The target is selenoprotein W from the diatom Nitzschia inconspicua, and the sequence shown may be only one domain of it.

Target sequence: MTKLKVQVQYCGYGKYYRGLKKWLEEQPDLADQIEIEGVEDRGVTGNFEIRIGPDRKLIHSKRTRGQGRAESTQERAVIAELIQDYIDENQ

Starting binder, a nanobody, with residues numbered sequentially along the chain: EVQLVESGGGLVQAGGSLRLSCVASGILLISHNMAWYRQPPGNERDWVATIIGKKAIYADSVKGRFTVSRDNAKNTLYLQMNSLEPEDTATYYCWDEDIDIWGQGTLVTVSS

Co-folded model of the target and the binder:
Amino acid sequence: MTKLKVQVQYCGYGKYYRGLKKWLEEQPDLADQIEIEGVEDRGVTGNFEIRIGPDRKLIHSKRTRGQGRAESTQERAVIAELIQDYIDENQ
Amino acid sequence: EVQLVESGGGLVQAGGSLRLSCVASGILLISHNMAWYRQPPGNERDWVATIIGKKAIYADSVKGRFTVSRDNAKNTLYLQMNSLEPEDTATYYCWDEDIDIWGQGTLVTVSS
Repeated sequence: MTKLKVQVQYCGYGKYYRGLKKWLEEQPDLADQIEIEGVEDRGVTGNFEIRIGPDRKLIHSKRTRGQGRAESTQERAVIAELIQDYIDENQ
Repeated sequence: EVQLVESGGGLVQAGGSLRLSCVASGILLISHNMAWYRQPPGNERDWVATIIGKKAIYADSVKGRFTVSRDNAKNTLYLQMNSLEPEDTATYYCWDEDIDIWGQGTLVTVSS
């Protein structure tokens, strides 16, 4: 099975991207099912946007939804749940 | 042609409830990310809620009061609004995030 692509698009938030990536890779039910990629914007965009799968489903958005930079346990738990739901619906 | 049509808006007293509908034609909503936004008079459009698959996520200002659901058989997205406050007064828009299509909006007025 091909791992699910998880793309994190960010502007100047590399610390937060790396923190989220590490946290997701530590989740035993997810780590072997996902491949996490960071895409840093070239300029000041305010983005911290997470898209998953080939259809690029937007599961977290700082720009359009006012969500944070995925540093809280609560935000991370929601992101993980949405990723798992996507995997379950597309298996 | 693809259309989203919102309905169910109106005048309601503070503390009241209202249910909005968003009916899609020309496409099926199944598996699409669908959202509600609102634009208060004289202000910019604000995110209210998004449904992704079977889960909904909400802006902090509406958590616990608003519920998003969808009925795939009726090709309809719903927004149940409870415990309404005057600050909820806005034009409410349905958005299909996957294809970037908006409805024309339905006005909700909450009087004190």

Every structure and binding effect described here is computed, not measured, and may be wrong.

What is the expected binding outcome of I52V, a swap in CDR2 (the binder's second binding loop), relative to the starting design? Likely impaired. I52 packs against the target's I59 and L82, two greasy side chains, one on a strand and one on a helix. V52 is also greasy but slightly smaller, and the model cannot place it reliably. The likely reason is that valine fills less of the space between them. The swap is dropped.

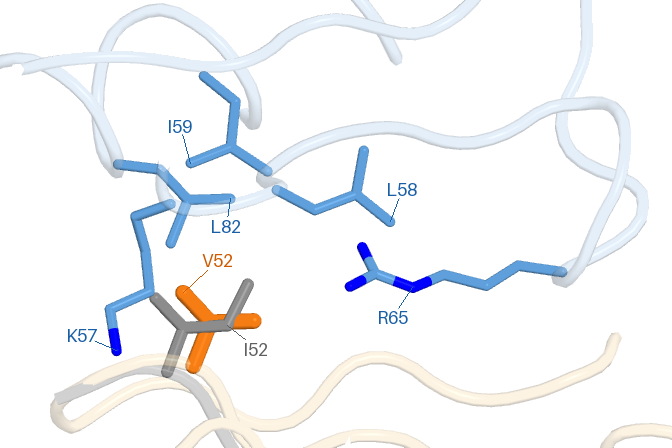
Close-up of I52V near target residues I59 and L82, with the old side chain gray, the new one orange and the target's residues blue. The close-ups each come from a single predicted structure, whose polar contacts are dashed; the text counts only contacts that most of the models share.

How would you categorise E97L, in CDR3: affinity-enhancing, affinity-reducing or affinity-neutral? Predicted affinity-reducing. E97 rests on the target's L58 and forms a salt bridge with the target's R65. L97 could still suit L58, but it has no negative charge to offer R65, which probably explains the loss. Its modelled position is uncertain, and E97 stays.

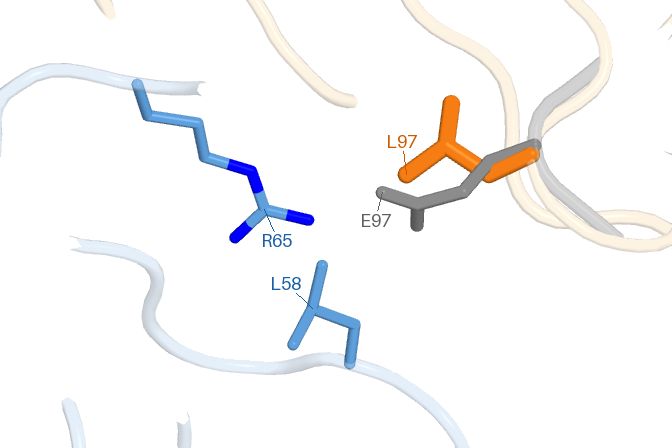
The E97L variant laid onto the earlier design's pose, with target residues L58 and R65.

What's the verdict on T50Y, at the start of CDR2? Unfavourable, with much weaker predicted binding. T50 is a small side chain lying against the target's R65. Y50 is far larger and has no dependable placement in the model, so crowding is a reasonable guess. The best design so far remains the starting one.

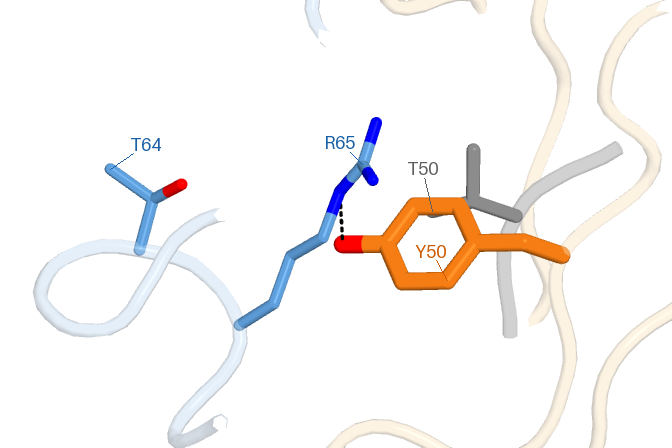
Close-up of T50Y, with target residues T64 and R65.

Is K55R, in CDR2, expected to be affinity-enhancing or affinity-reducing? Expected to be enhancing. K55 already packs on the target's E81 and L82, on a helix. R55 keeps that packing and adds salt bridges to the target's E81 and D85. Both side chains are positively charged, but arginine's larger charged group probably engages the two acids better. R55 is carried forward.

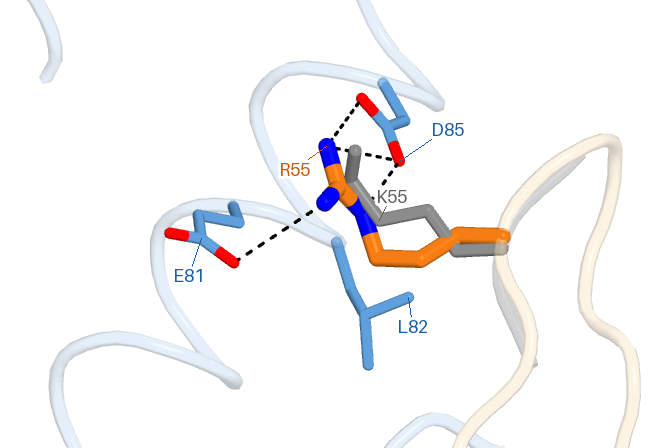
Close-up of K55R, with target residues E81, L82 and D85.

Could you tell me how binding shifts, if at all, with T50E/I52Q/G53N, three swaps in CDR2? It is predicted to shift sharply downward. Before the change, T50 packs on the target's R65, I52 packs on the target's L82, and G53 just grazes the target's E89. None of the three replacements settles into a trustworthy position. Polar Q52 is probably a poor match for greasy L82, but the swaps came together, so the blame can't be divided. All three are dropped.

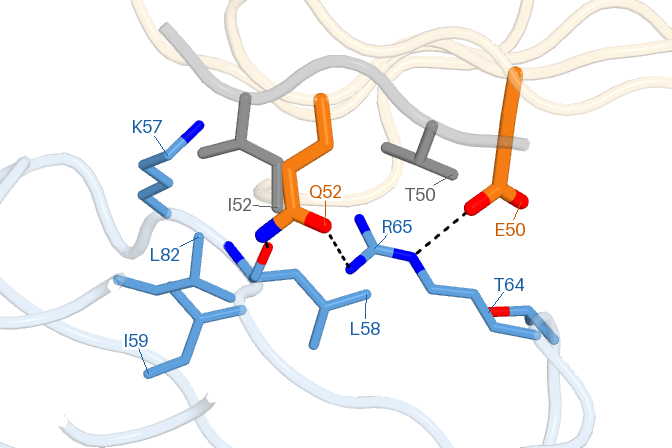
Close-up of I52Q and T50E, with target residues I59, R65 and L82 among those drawn.

What happens to binding in the G53T variant, a single CDR2 swap? It likely goes down, and by a lot. G53 has no side chain beyond a hydrogen and makes only slight contact with the target's E89. T53 adds bulk, and its position can't be modelled with confidence. The contacts don't explain so large a drop. G53 stays for now.

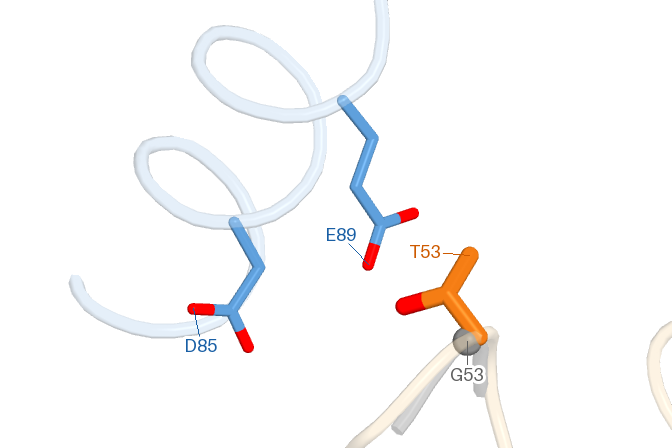
The G53T variant laid onto the earlier design's pose, with target residues D85 and E89.

What is the expected outcome of L29I, in CDR1, relative to the best design so far? Likely improved. Neither L29 nor I29 has a lasting contact with the target, and the two side chains contain the same atoms in a different branching pattern. Any benefit would have to be indirect, and the contacts don't reveal it. I29 is carried forward.

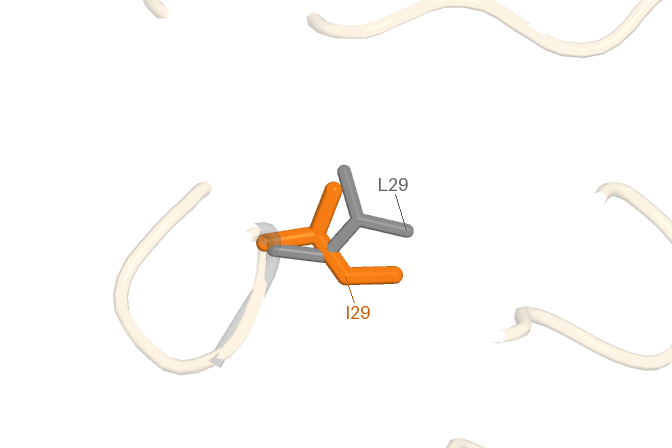
Close-up of L29I, with no target residue near enough to be drawn.

How would you categorise I30R/G53T/I57V, one swap in CDR1 and two in CDR2? Predicted affinity-enhancing. R30, like I30, has no lasting target contact. T53 now packs on the target's D85 and E89, while V57 gives up I57's packing on the target's R65 for a light touch on the target's Q67, V78 and L82. Elsewhere, N33 gains an H-bond to the target's K57, I52 packs on K57 too, and K54 packs on D85. T53 looked harmful alone, so its effect seems to depend on its surroundings, but no single swap can take the credit. All three are carried forward.

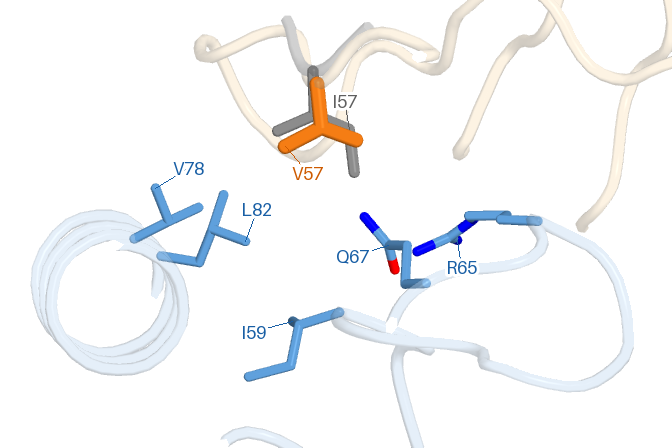
Close-up of I57V, with target residues R65, Q67, V78 and L82 among those drawn.

What's the verdict on I99T, in CDR3? Neutral: predicted binding is about unchanged. I99 has no steady contact with the target, and neither does T99. Trading a greasy side chain for a smaller polar one probably matters little where the target isn't touched. With no gain, the best design so far keeps I99.

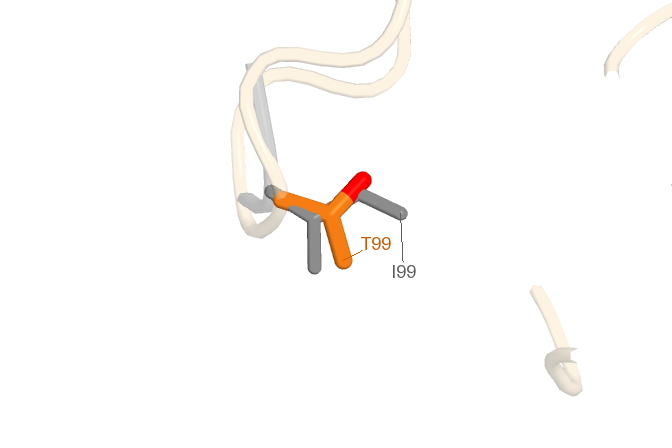
Close-up of I99T, with no target residue near enough to be drawn.

Is N33Q/R55W/V57L, spanning CDR1 and CDR2, expected to be affinity-enhancing or affinity-reducing? Expected to be strongly reducing. N33 H-bonds to the target's K57 and to the backbone of its L58, R55 forms salt bridges with the target's E81 and D85, and V57 makes only light contact. The model is unsure where any of the new side chains goes. W55 has no positive charge for the two acids, a likely part of the problem, though the shares of Q33 and L57 are unknown. The variant is dropped.

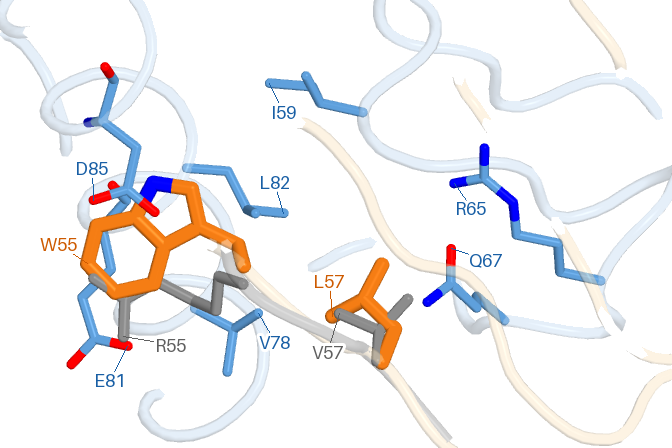
The variant with R55W and V57L laid onto the earlier design's pose, with target residues E81, L82 and D85 among those drawn.

How does binding shift, if at all, with R55H alone? It is predicted to shift far downward. H55 is not idle: it packs on the target's V78, E81 and L82 and H-bonds to E81. K54 even gains a salt bridge with E81. But R55's salt bridges to E81 and D85 are gone, and Y37 loses its H-bond to the backbone of the target's T64. Histidine is mostly uncharged at neutral pH, so it is probably a weak stand-in for arginine here. R55 stays.

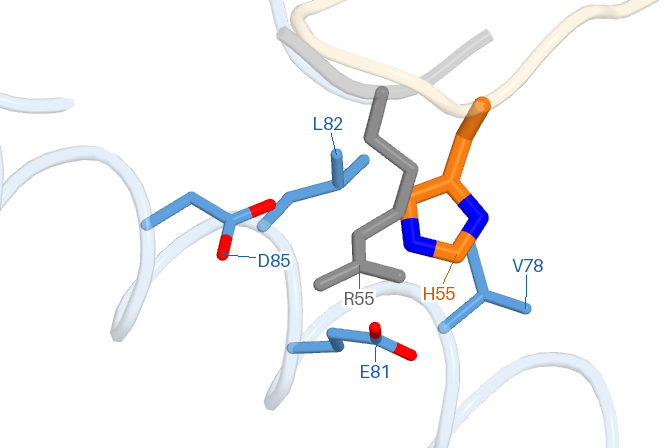
Close-up of R55H, with target residues V78, E81, L82 and D85.

What happens to binding in the I52T/K54A/R55Q variant, all in CDR2? It likely goes down steeply. I52 packs on the target's K57, I59 and L82, K54 on its D85, and R55 pairs with its E81 and D85. The replacements have no reliable modelled positions. Together they remove a greasy side chain and two positive charges, a plausible cause, though the losses can't be separated. The best design so far is unchanged.

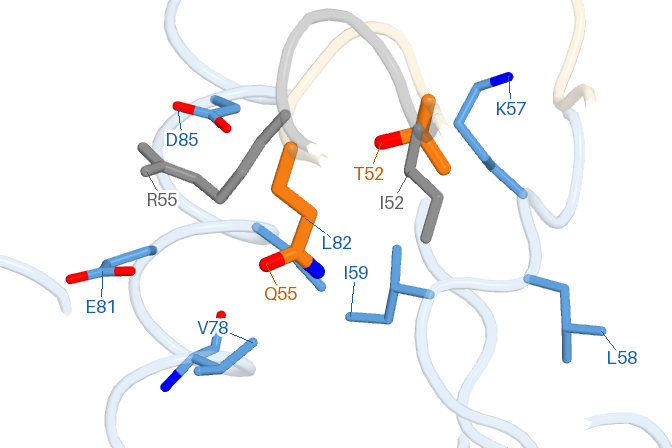
The variant with I52T and R55Q laid onto the earlier design's pose, with target residues I59, E81, L82 and D85 among those drawn.

What is the expected outcome of A56G, in CDR2, relative to the best design so far? Likely improved. A56 has no lasting contact with the target, and G56 has none either. Glycine is smaller and gives the backbone more freedom, but the contacts don't show whether that is why it helps. G56 is carried forward.

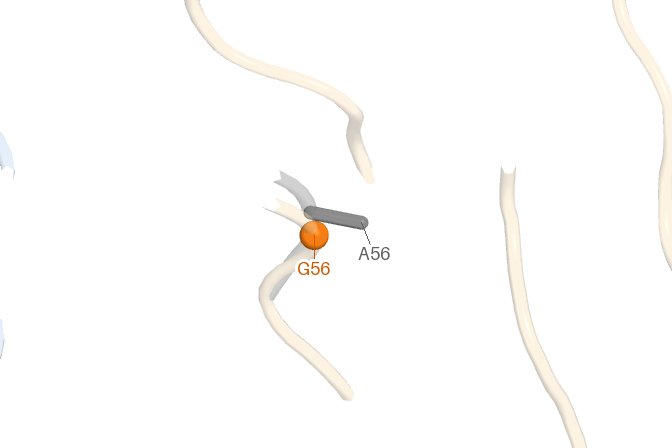
Close-up of A56G, with no target residue near enough to be drawn.

How would you categorise I29L/T53G/V57I, which returns three positions to their starting residues? Predicted affinity-reducing. I57 regains its packing on the target's R65, but G53 keeps only a faint contact with the target's E89, and K54 no longer packs on the target's D85. Losing threonine's bulk beside the helix may contribute, though the three swaps can't be told apart. I29, T53 and V57 all stay.

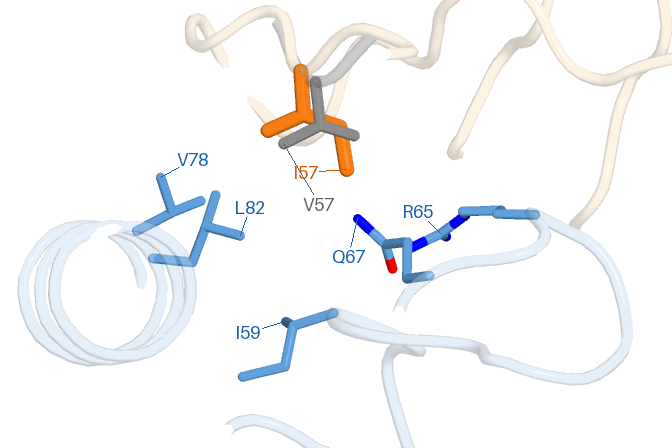
Close-up of V57I, with target residues R65, Q67, V78 and L82 among those drawn.

What's the verdict on V57E, in CDR2? Unfavourable, with much weaker predicted binding. E57 gains an H-bond to the target's Q67 and packs on its L82, so on paper it touches more than V57 did. Meanwhile, T53 loses its packing on the target's D85. A charged side chain is probably a poor neighbour for greasy V78 and L82, and the extra contacts don't make up for it. V57 stays.

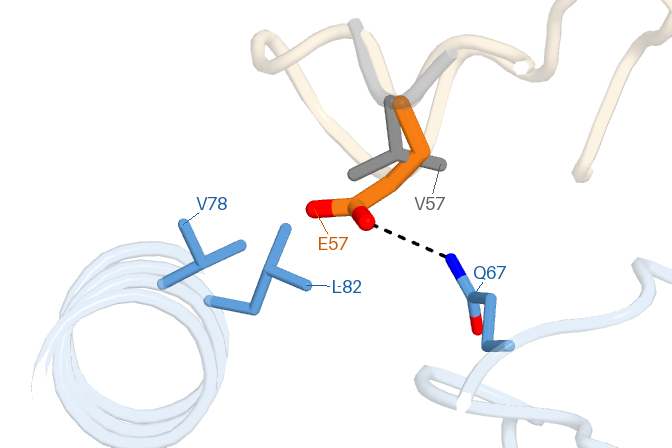
Close-up of V57E, with target residues Q67, V78 and L82.

Is T53S/R55D/D98P, two swaps in CDR2 and one in CDR3, expected to be affinity-enhancing or affinity-reducing? Expected to be strongly reducing. T53 packs on the target's D85 and E89, R55 pairs with its E81 and D85, and D98 lightly touches its K57. No replacement has a clear place in the model. D55 would set a negative charge against two acids, so repulsion is a likely factor, but S53 and P98 may share the blame. The variant is dropped.

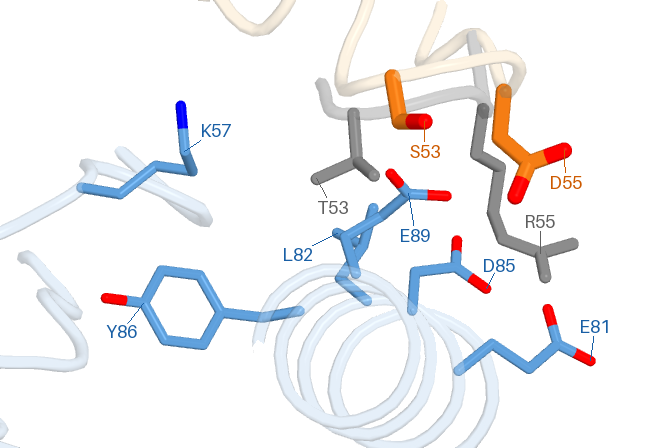
The variant with T53S and R55D laid onto the earlier design's pose, with target residues E81, D85 and E89 among those drawn.

How does binding shift, if at all, with N33Y, in CDR1? It is predicted to shift far downward. N33 H-bonds to the target's K57 and to the backbone of its L58. Tyrosine can also H-bond, but it is much bulkier, and the model finds no convincing position for it. Size is the likelier obstacle. N33 stays.

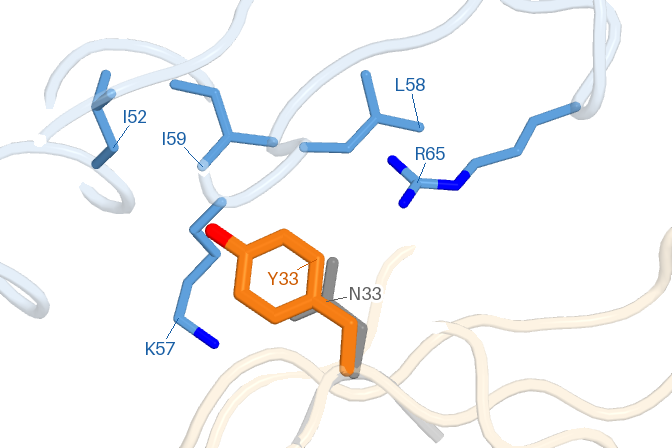
The N33Y variant laid onto the earlier design's pose, with target residues K57 and L58 among those drawn.

What happens to binding in the T53K variant? It likely goes down, again by a wide margin. T53 packs on the target's D85 and E89. A positive lysine might be expected to suit two acids, yet K53 can't be placed with confidence. Charge alone would predict the opposite result, and the contacts don't explain the drop. T53 stays.

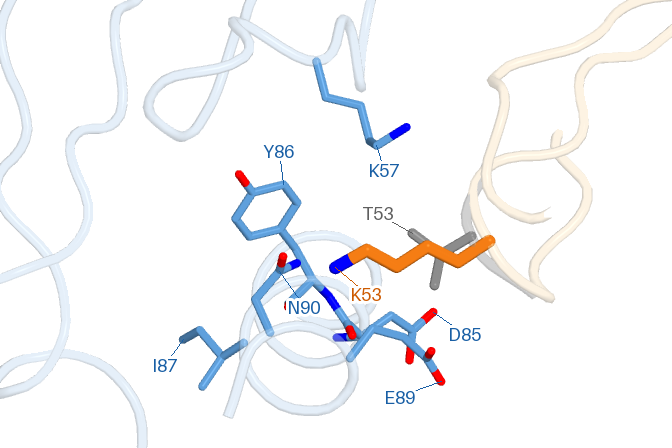
The T53K variant laid onto the earlier design's pose, with target residues D85 and E89 among those drawn.

What is the expected outcome of K54R, in CDR2, relative to the best design so far? Likely comparable. R54 keeps K54's packing on the target's D85 and adds salt bridges to its D85 and D88. Lysine already supplies a positive charge here, which may be why the additions bring no predicted gain. K54 stays.

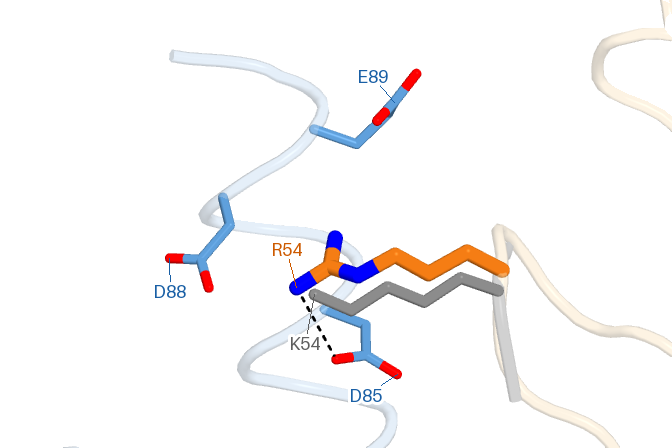
Close-up of K54R, with target residues D85, D88 and E89.

The overall best is therefore the design that took on A56G. It carries L29I, I30R, G53T, K55R, A56G and I57V, and is predicted to bind far better than the starting design.

Final binder sequence: EVQLVESGGGLVQAGGSLRLSCVASGILIRSHNMAWYRQPPGNERDWVATIITKRGVYADSVKGRFTVSRDNAKNTLYLQMNSLEPEDTATYYCWDEDIDIWGQGTLVTVSS

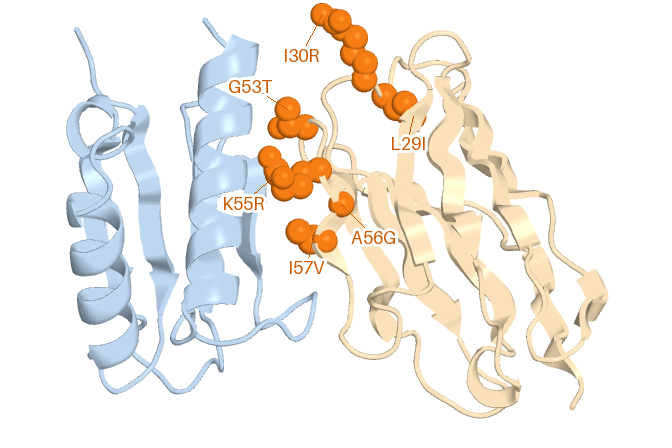
The whole final complex, with the target pale blue, the binder pale orange and the side chains that differ from the start shown as orange spheres.

So what does this target want from a binder? The predictions favor a positive charge at position 55, facing the target's E81 and D85. Arginine beats lysine there, histidine alone does badly, and tryptophan, glutamine and aspartate appear only in failed combinations. Position 54 also faces acid: lysine and arginine look equal, while alanine was tried only alongside other swaps.

Position 52 favors a greasy side chain as full as isoleucine against I59 and L82. Position 97 favors a negative charge for R65, and position 50, beside that same residue, favors small threonine over tyrosine. At position 33, asparagine's H-bonds to K57 and the backbone of L58 are worth protecting from bulkier replacements.

Position 53 depends on context. Threonine looks poor alone in the earlier design but belongs to the best one, where lysine does badly in its place. At position 57, valine is the safe choice and glutamate is best avoided. S31, Y37 and W47 also contact the target, but were never varied.

Finally, contact counting has limits: L29I and A56G are predicted to help without touching the target, while V57E gains contacts and is still expected to bind far worse.